Client: How does a small binder grip a surface that mixes greasy side chains with exposed backbone and charged groups? My target is a TNase-like domain-containing protein from Aminivibrio sp.

Target sequence: MEEAARSGAGLWSRSENRIFNPSQVWSEATVLAGSFVTVRMTLERVEERGRRILLSQGRLTVTAYRNSRTEALLGLRKGDRVTVRGKLVLSPRGCEIPVASFLQVSRDSDG

Starting minibinder, 71 residues: DDYYSPEFKSLAKEFLQLKKEIKEAIAAGKKDKKLEKRAKKFIKKAKNSKVDKAVTKLMMNFIRRGIKAAN

Here is the predicted structure of the unmutated complex.
Amino acid sequence: MEEAARSGAGLWSRSENRIFNPSQVWSEATVLAGSFVTVRMTLERVEERGRRILLSQGRLTVTAYRNSRTEALLGLRKGDRVTVRGKLVLSPRGCEIPVASFLQVSRDSDG
Amino acid sequence: DDYYSPEFKSLAKEFLQLKKEIKEAIAAGKKDKKLEKRAKKFIKKAKNSKVDKAVTKLMMNFIRRGIKAAN
Repeated sequence: MEEAARSGAGLWSRSENRIFNPSQVWSEATVLAGSFVTVRMTLERVEERGRRILLSQGRLTVTAYRNSRTEALLGLRKGDRVTVRGKLVLSPRGCEIPVASFLQVSRDSDG
Repeated sequence: DDYYSPEFKSLAKEFLQLKKEIKEAIAAGKKDKKLEKRAKKFIKKAKNSKVDKAVTKLMMNFIRRGIKAAN
């Protein structure tokens, strides 16, 4: 019986075929946490803190530990439009998508 | 690098456990008074925490909706 799941007032969100923006991801962060999501975002900040690369817009931060598979992300700049695929997790001030490879982040050509 | 405080880690862990149990209760069609009590305690803890209010509000709203749907 799956009626309860569909009537759970937004407790069950379908994420497999959606491309979110950061505002949408944030509004559903508690539902989406633990799920793989695809997010199209316009970078407001590209920064490095310690050994982490941070790409953010609003309350969504894409994080990567800096290594040979992720350092190419530092070539991204504020204003770049990117599509990110990864697992969403909650964070102290919002939500995050940790990535292990630049392959999870692609620059959009139509910006 | 004190980004992830012990308070946030504790709250997030409790939230995810409650989320799991609430989803299981809904799927089973089962009312659980102990789960409801734990959810109410969590909401009070989250409300009184130092964690960002926007984050705690999303957690609390999820738990409130979940318990309502489980009943």

Consultant: It has to cover the nonpolar patches while offering partners to the polar groups it shields from water. All structures and outcomes here are computed predictions, not laboratory measurements. Each step modifies the baseline, meaning the best binder so far.

Client: Binder Ala54, in helix 3, grazes target Trp26 and Arg59. What would you anticipate from A54E?

Consultant: A predicted decline. Glutamate rests against target Arg59 without forming a salt bridge. Binder Tyr3 gains target Glu96, but binder Tyr4 loses target Ser91 and Pro92, so the larger side chain may disturb the fit.

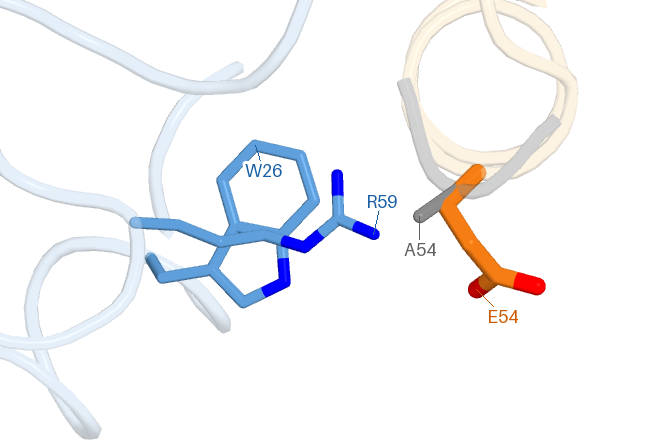
A54E near target Trp26 and Arg59, with the old side chain gray, the new one orange and target residues blue. In every panel, a dashed line is a polar contact in that particular model; some don't hold up in repeat predictions, and the text doesn't count them.

Client: Suppose the baseline acquires K9I and A27L in helix 1, plus K50S in a loop. None of the old residues has a steady contact. Which way does binding move?

Consultant: Upward, the predictions say, and all three carry forward. Only Leu27 gains contacts, lying against target Arg6 and Trp12. Covering that tryptophan plausibly helps, though this step cannot separate the replacements.

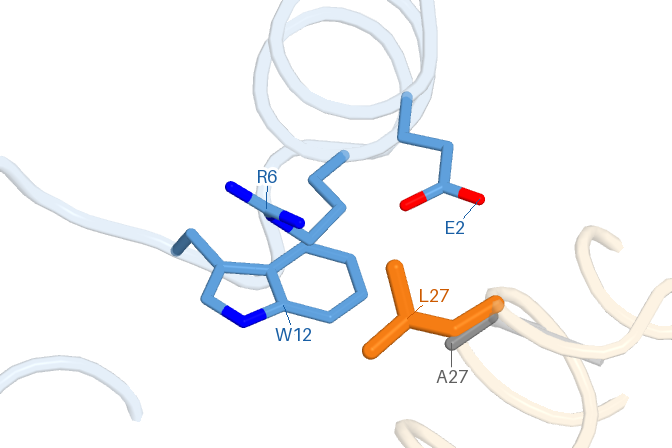
A27L beside target Glu2, Arg6 and Trp12.

Client: Binder Lys19, in helix 1, hydrogen-bonds to the backbone of target Thr30, Val31 and Ala33. Sum up K19L for me.

Consultant: Greatly reduced predicted binding, with no reliable placement of the binder. A target helix ends here, where backbone carbonyls typically need hydrogen-bond donors. Leucine's side chain has none.

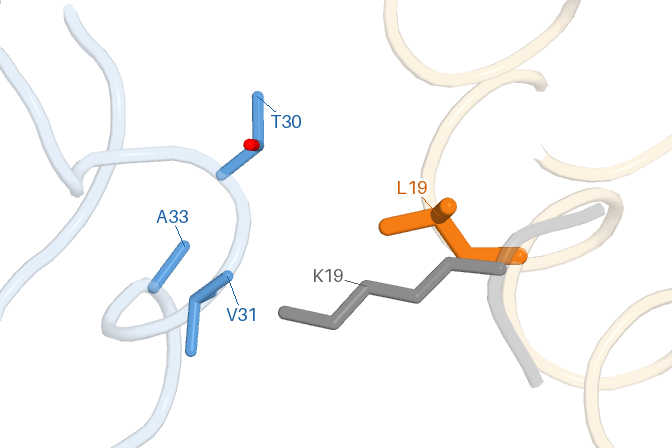
K19L beside target Thr30, Val31 and Ala33.

Client: Does L27K strengthen the hold? That leucine lies against target Arg6 and Trp12.

Consultant: No, modelled binding weakens. Lysine keeps neither contact, perhaps preferring water to a place beside a positive arginine. This supports a contribution from Leu27, which stays.

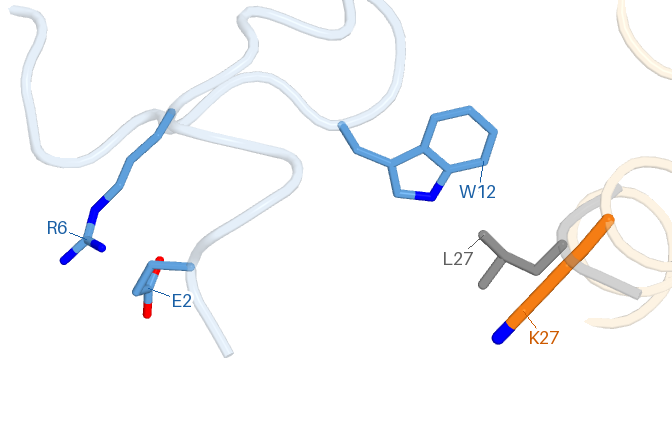
L27K near target Glu2, Arg6 and Trp12.

Client: What does A54G do, given the alanine's light contact with target Trp26 and Arg59?

Consultant: Predicted binding becomes stronger, and Gly54 joins the baseline. It brushes the same residues, so contacts don't explain the gain. Since glutamate fared worse, space may be tight here.

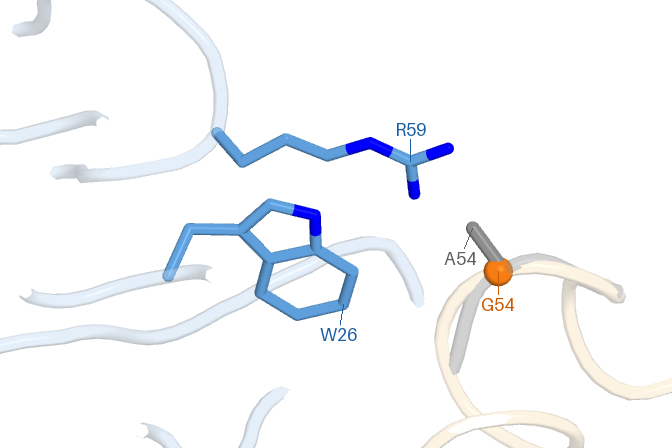
A54G near target Trp26 and Arg59.

Client: Binder Phe15, in helix 1, sits against target Thr30 and Leu90. What would you expect from F15M?

Consultant: A steep predicted decline. Methionine keeps those partners, and binder Leu58 gains target Ala29 and Thr30. However, binder Lys19 loses its bond to target Ala33, while binder Lys23 and Ile26 leave target Trp12. The rigid ring may seat the whole helix.

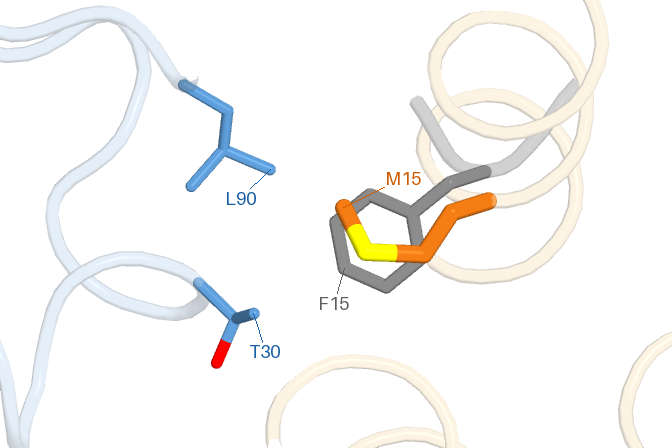
F15M beside target Thr30 and Leu90.

Client: Imagine Y3R, I26Y and L58V together. In this baseline, loop residue Tyr3 contacts target Arg52, Ile26 in helix 1 contacts target Trp12, and Leu58 in helix 3 contacts target Trp26. Where does binding go?

Consultant: Sharply downward in the prediction, with no dependable arrangement of the pair. Arginine could repel target Arg52, tyrosine could crowd its site, and valine could fall short. None can be singled out.

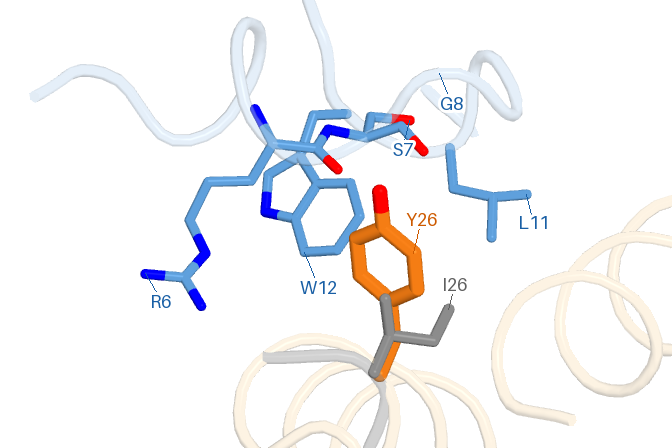
I26Y, with the variant laid onto the earlier design's pose, near target Arg6, Ser7, Gly8, Leu11 and Trp12.

Client: How would you summarise K19R, at the lysine bonded to the backbone of target Thr30, Val31 and Ala33?

Consultant: Enhanced predicted binding, so Arg19 is kept. Its partners are unchanged. The guanidinium group retains the positive charge and spreads its donors more widely, which may suit the carbonyls better.

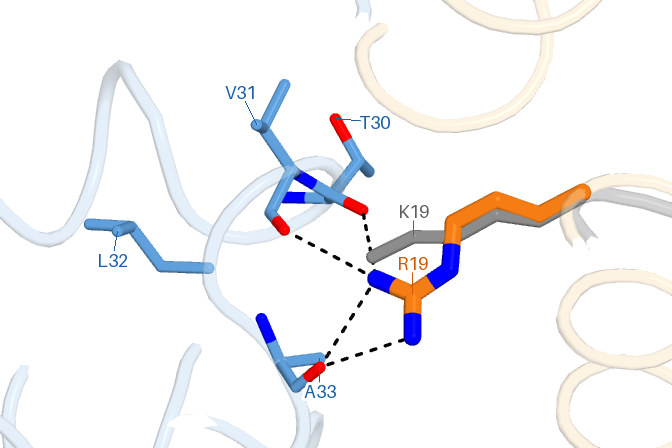
K19R beside target Thr30, Val31, Leu32 and Ala33.

Client: With arginine holding that backbone, does R19Q tighten the grip?

Consultant: No, computed binding is much weaker. Glutamine bonds only to target Thr30, and a new contact between binder Leu27 and target Met1 doesn't compensate. A shorter, neutral donor seems insufficient.

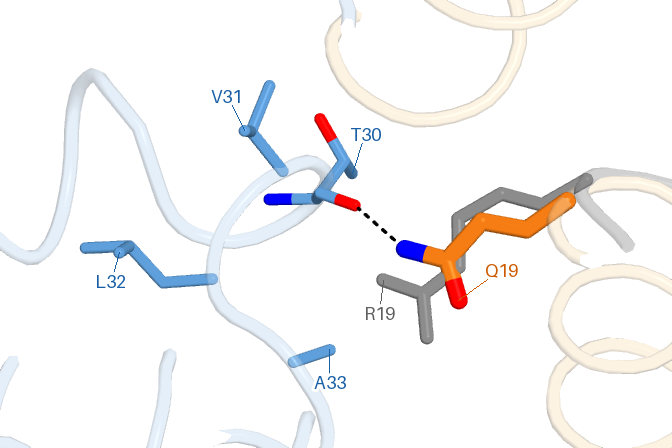
R19Q beside target Thr30, Val31, Leu32 and Ala33.

Client: Binder Met60, in helix 3, has no lasting target contact. What follows from M60R?

Consultant: Predicted binding is essentially unchanged, and the baseline stands. Arginine finds no partner either, presumably because this position lies away from the interface.

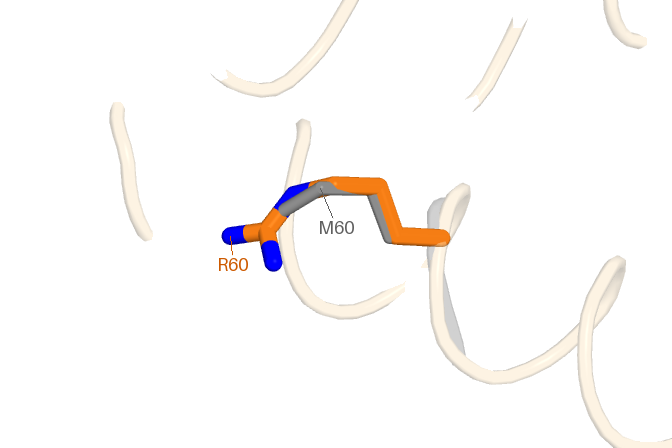
M60R, with no target residue close enough to be drawn.

Client: What do you anticipate from L58Q, where the leucine rests on target Trp26?

Consultant: A large predicted decline. Glutamine only skims the target from Trp26 through Val31. A polar amide is probably a poor substitute for hydrocarbon against the tryptophan ring.

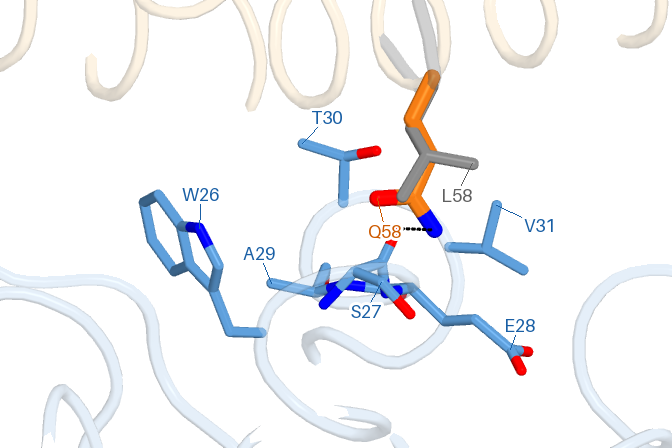
L58Q along target Trp26 through Val31, with the old binder laid onto the new pose.

Client: Say the baseline takes G29E, at a loop glycine with no steady contact. Which direction then?

Consultant: Probably neither, as modelled binding stays flat. Glutamate forms no lasting contact, even with target Arg6 in the vicinity, so Gly29 remains.

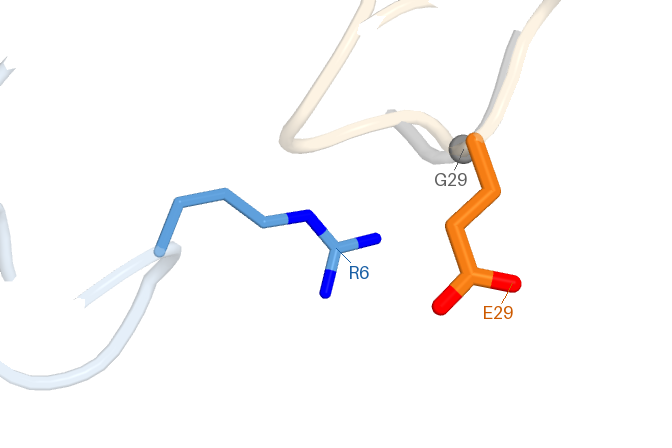
G29E with target Arg6.

Client: Now sum up Y3W, F8W and V51I. Loop residues Tyr3 and Val51 brush target Pro92, while Phe8, in helix 1, covers target Leu90, Ser91 and Pro92.

Consultant: Essentially unaltered predicted binding, so none is kept. Trp8 retains its partners, Ile51 settles against target Pro92, and Trp3 has no steady contact. Binder Leu58 gains target Thr30, while binder Tyr4 loses target Ser91. The extra bulk seems tolerated, though gains and losses could cancel.

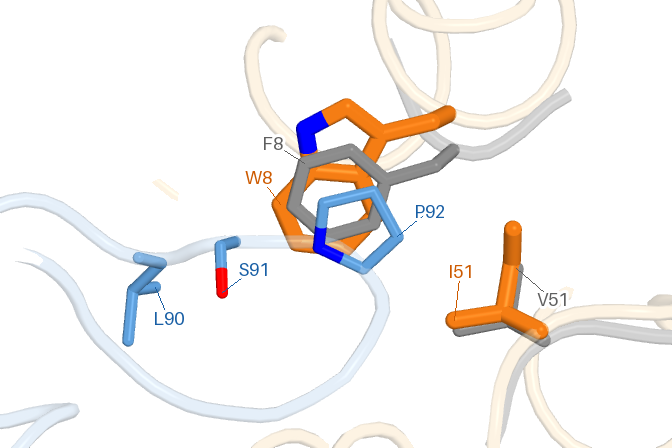
F8W and V51I near target Leu90, Ser91 and Pro92.

Client: Do L16I, R19M and L58Q strengthen the hold? Leu16, in helix 1, grazes target Ala33, Arg19 bonds to the target backbone, and Leu58 meets target Trp26.

Consultant: No, predicted binding is far weaker, and no trustworthy complex emerges. L58Q was damaging alone, and methionine cannot supply arginine's hydrogen bonds, so both are suspects. The effect of L16I is unknown.

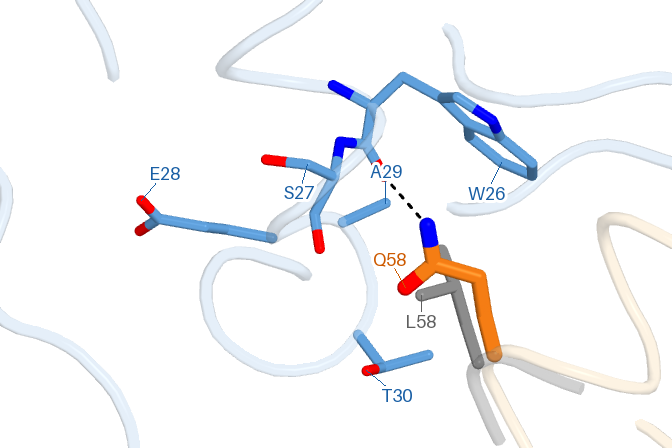
L58Q near target Trp26 through Thr30.

Client: What consequence does R19H have, at the arginine bonded to target Thr30, Val31 and Ala33?

Consultant: Computed binding becomes much weaker. Like glutamine, histidine keeps only the backbone bond to target Thr30. It is short and usually neutral, which again suggests that reach and positive charge matter.

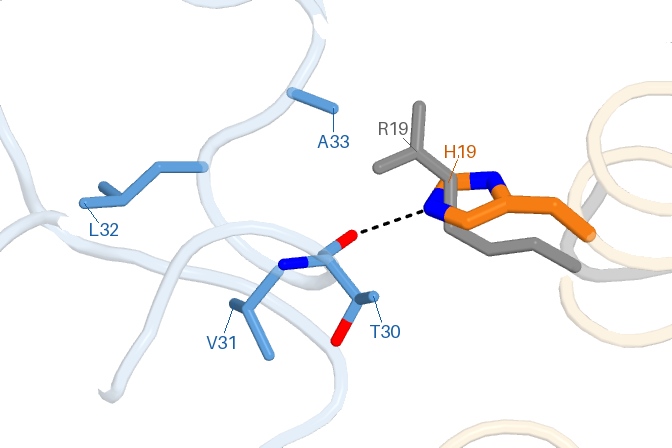
R19H beside target Thr30, Val31, Leu32 and Ala33.

Client: Binder Ala69, in helix 3, lightly touches target Ala9 and Leu11. What would you expect from A69I?

Consultant: Essentially no predicted change, so alanine stays. Isoleucine lies against target Gly8 and Leu11, and binder Arg65 also settles on that leucine. These peripheral contacts may be too exposed to add much.

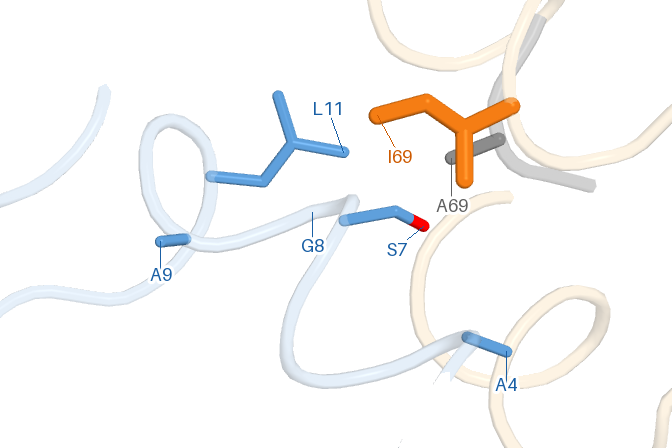
A69I near target Ala4, Ser7, Gly8, Ala9 and Leu11.

Client: Suppose we combine Y3F, K23L and G54E. Tyr3 brushes target Pro92, Lys23 in helix 1 lies on target Trp12, and Gly54 grazes target Trp26 and Arg59. Which way does binding move?

Consultant: Downward, by prediction. Phe3 skims target Pro92 and Arg93, Glu54 meets target Arg59, and Leu23 has no steady contact. Binder Ile26 and Leu27 also lose target Trp12, and binder Phe62 loses target Leu11. Glu54 was unfavorable before, but uncovering the tryptophan could contribute too.

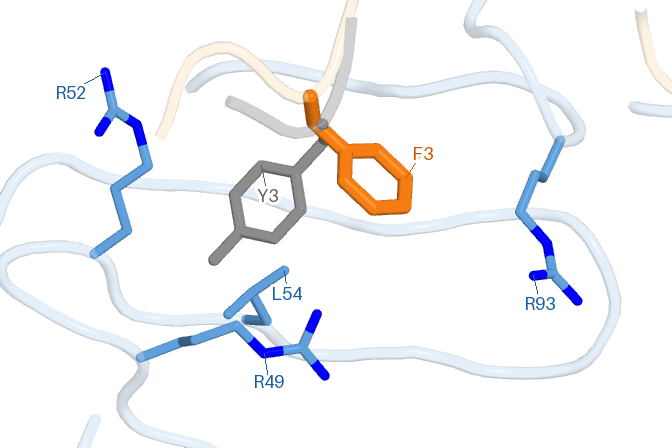
Y3F near target Arg49, Arg52, Leu54 and Arg93.

Client: How would you summarise F8M, F62Y and R65Y? Phe8 covers target Leu90, Ser91 and Pro92. In helix 3, Phe62 contacts target Leu11, Thr30 and Val31, and Arg65 grazes target Ala9 and Leu11.

Consultant: Greatly reduced predicted binding, with no convincing placement. Losing the ring at position 8 or burying a hydroxyl at 62 could be costly, but neither is isolated from the other or from R65Y.

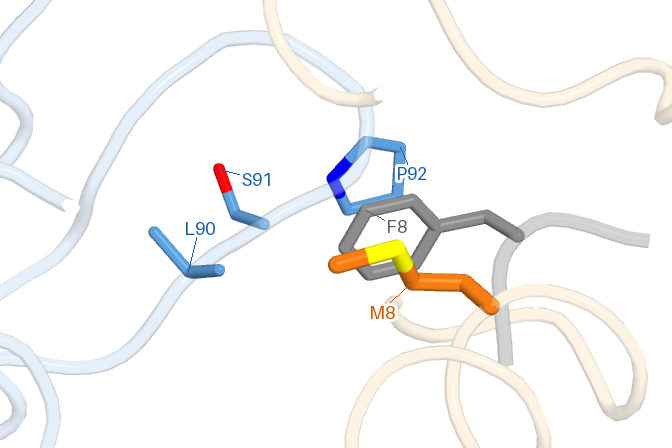
F8M near target Leu90, Ser91 and Pro92.

Client: Which design comes out best overall?

Consultant: The one carrying K9I, K19R, A27L, K50S and A54G. It is predicted to bind far better than the start, with a confidently modelled interface.

Final sequence: DDYYSPEFISLAKEFLQLRKEIKEAILAGKKDKKLEKRAKKFIKKAKNSSVDKGVTKLMMNFIRRGIKAAN

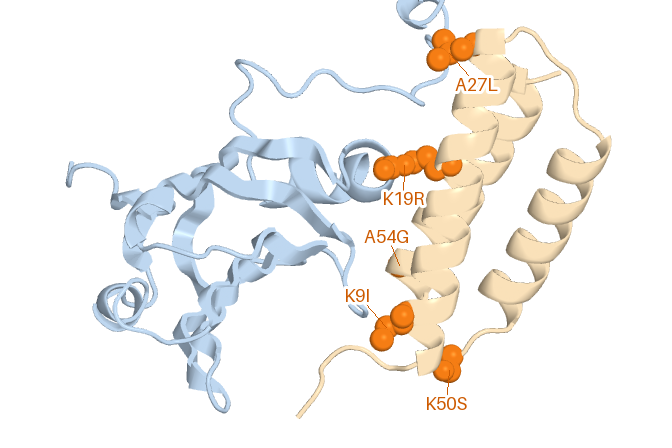
The final complex, with the target pale blue, the binder pale orange and side chains that differ from the start as orange spheres.

Client: So what does this target want from a binder?

Consultant: The predictions favor a long, positive donor at binder position 19, preferably arginine, facing the backbone of target Thr30, Val31 and Ala33. Around it they favor nonpolar packing: Phe15 against target Thr30 and Leu90, Leu58 against target Trp26, and Leu27 joining Lys23 and Ile26 on target Trp12. Position 54 does best as glycine.

The modelled interface also rests on residues whose individual value is untested. Binder Phe8 covers target Leu90 through Pro92, and binder Phe62 covers target Leu11, Thr30 and Val31. Binder Tyr4 hydrogen-bonds to target Glu96, binder Asp52 forms a salt bridge with target Arg59, and binder Val55 meets target Trp26 and Arg93.

The predictions argue against shorter, neutral side chains at binder position 19, methionine at 15, lysine at 27, glutamate at 54 and glutamine at 58. Extra charge or bulk at the margins brings little expected benefit.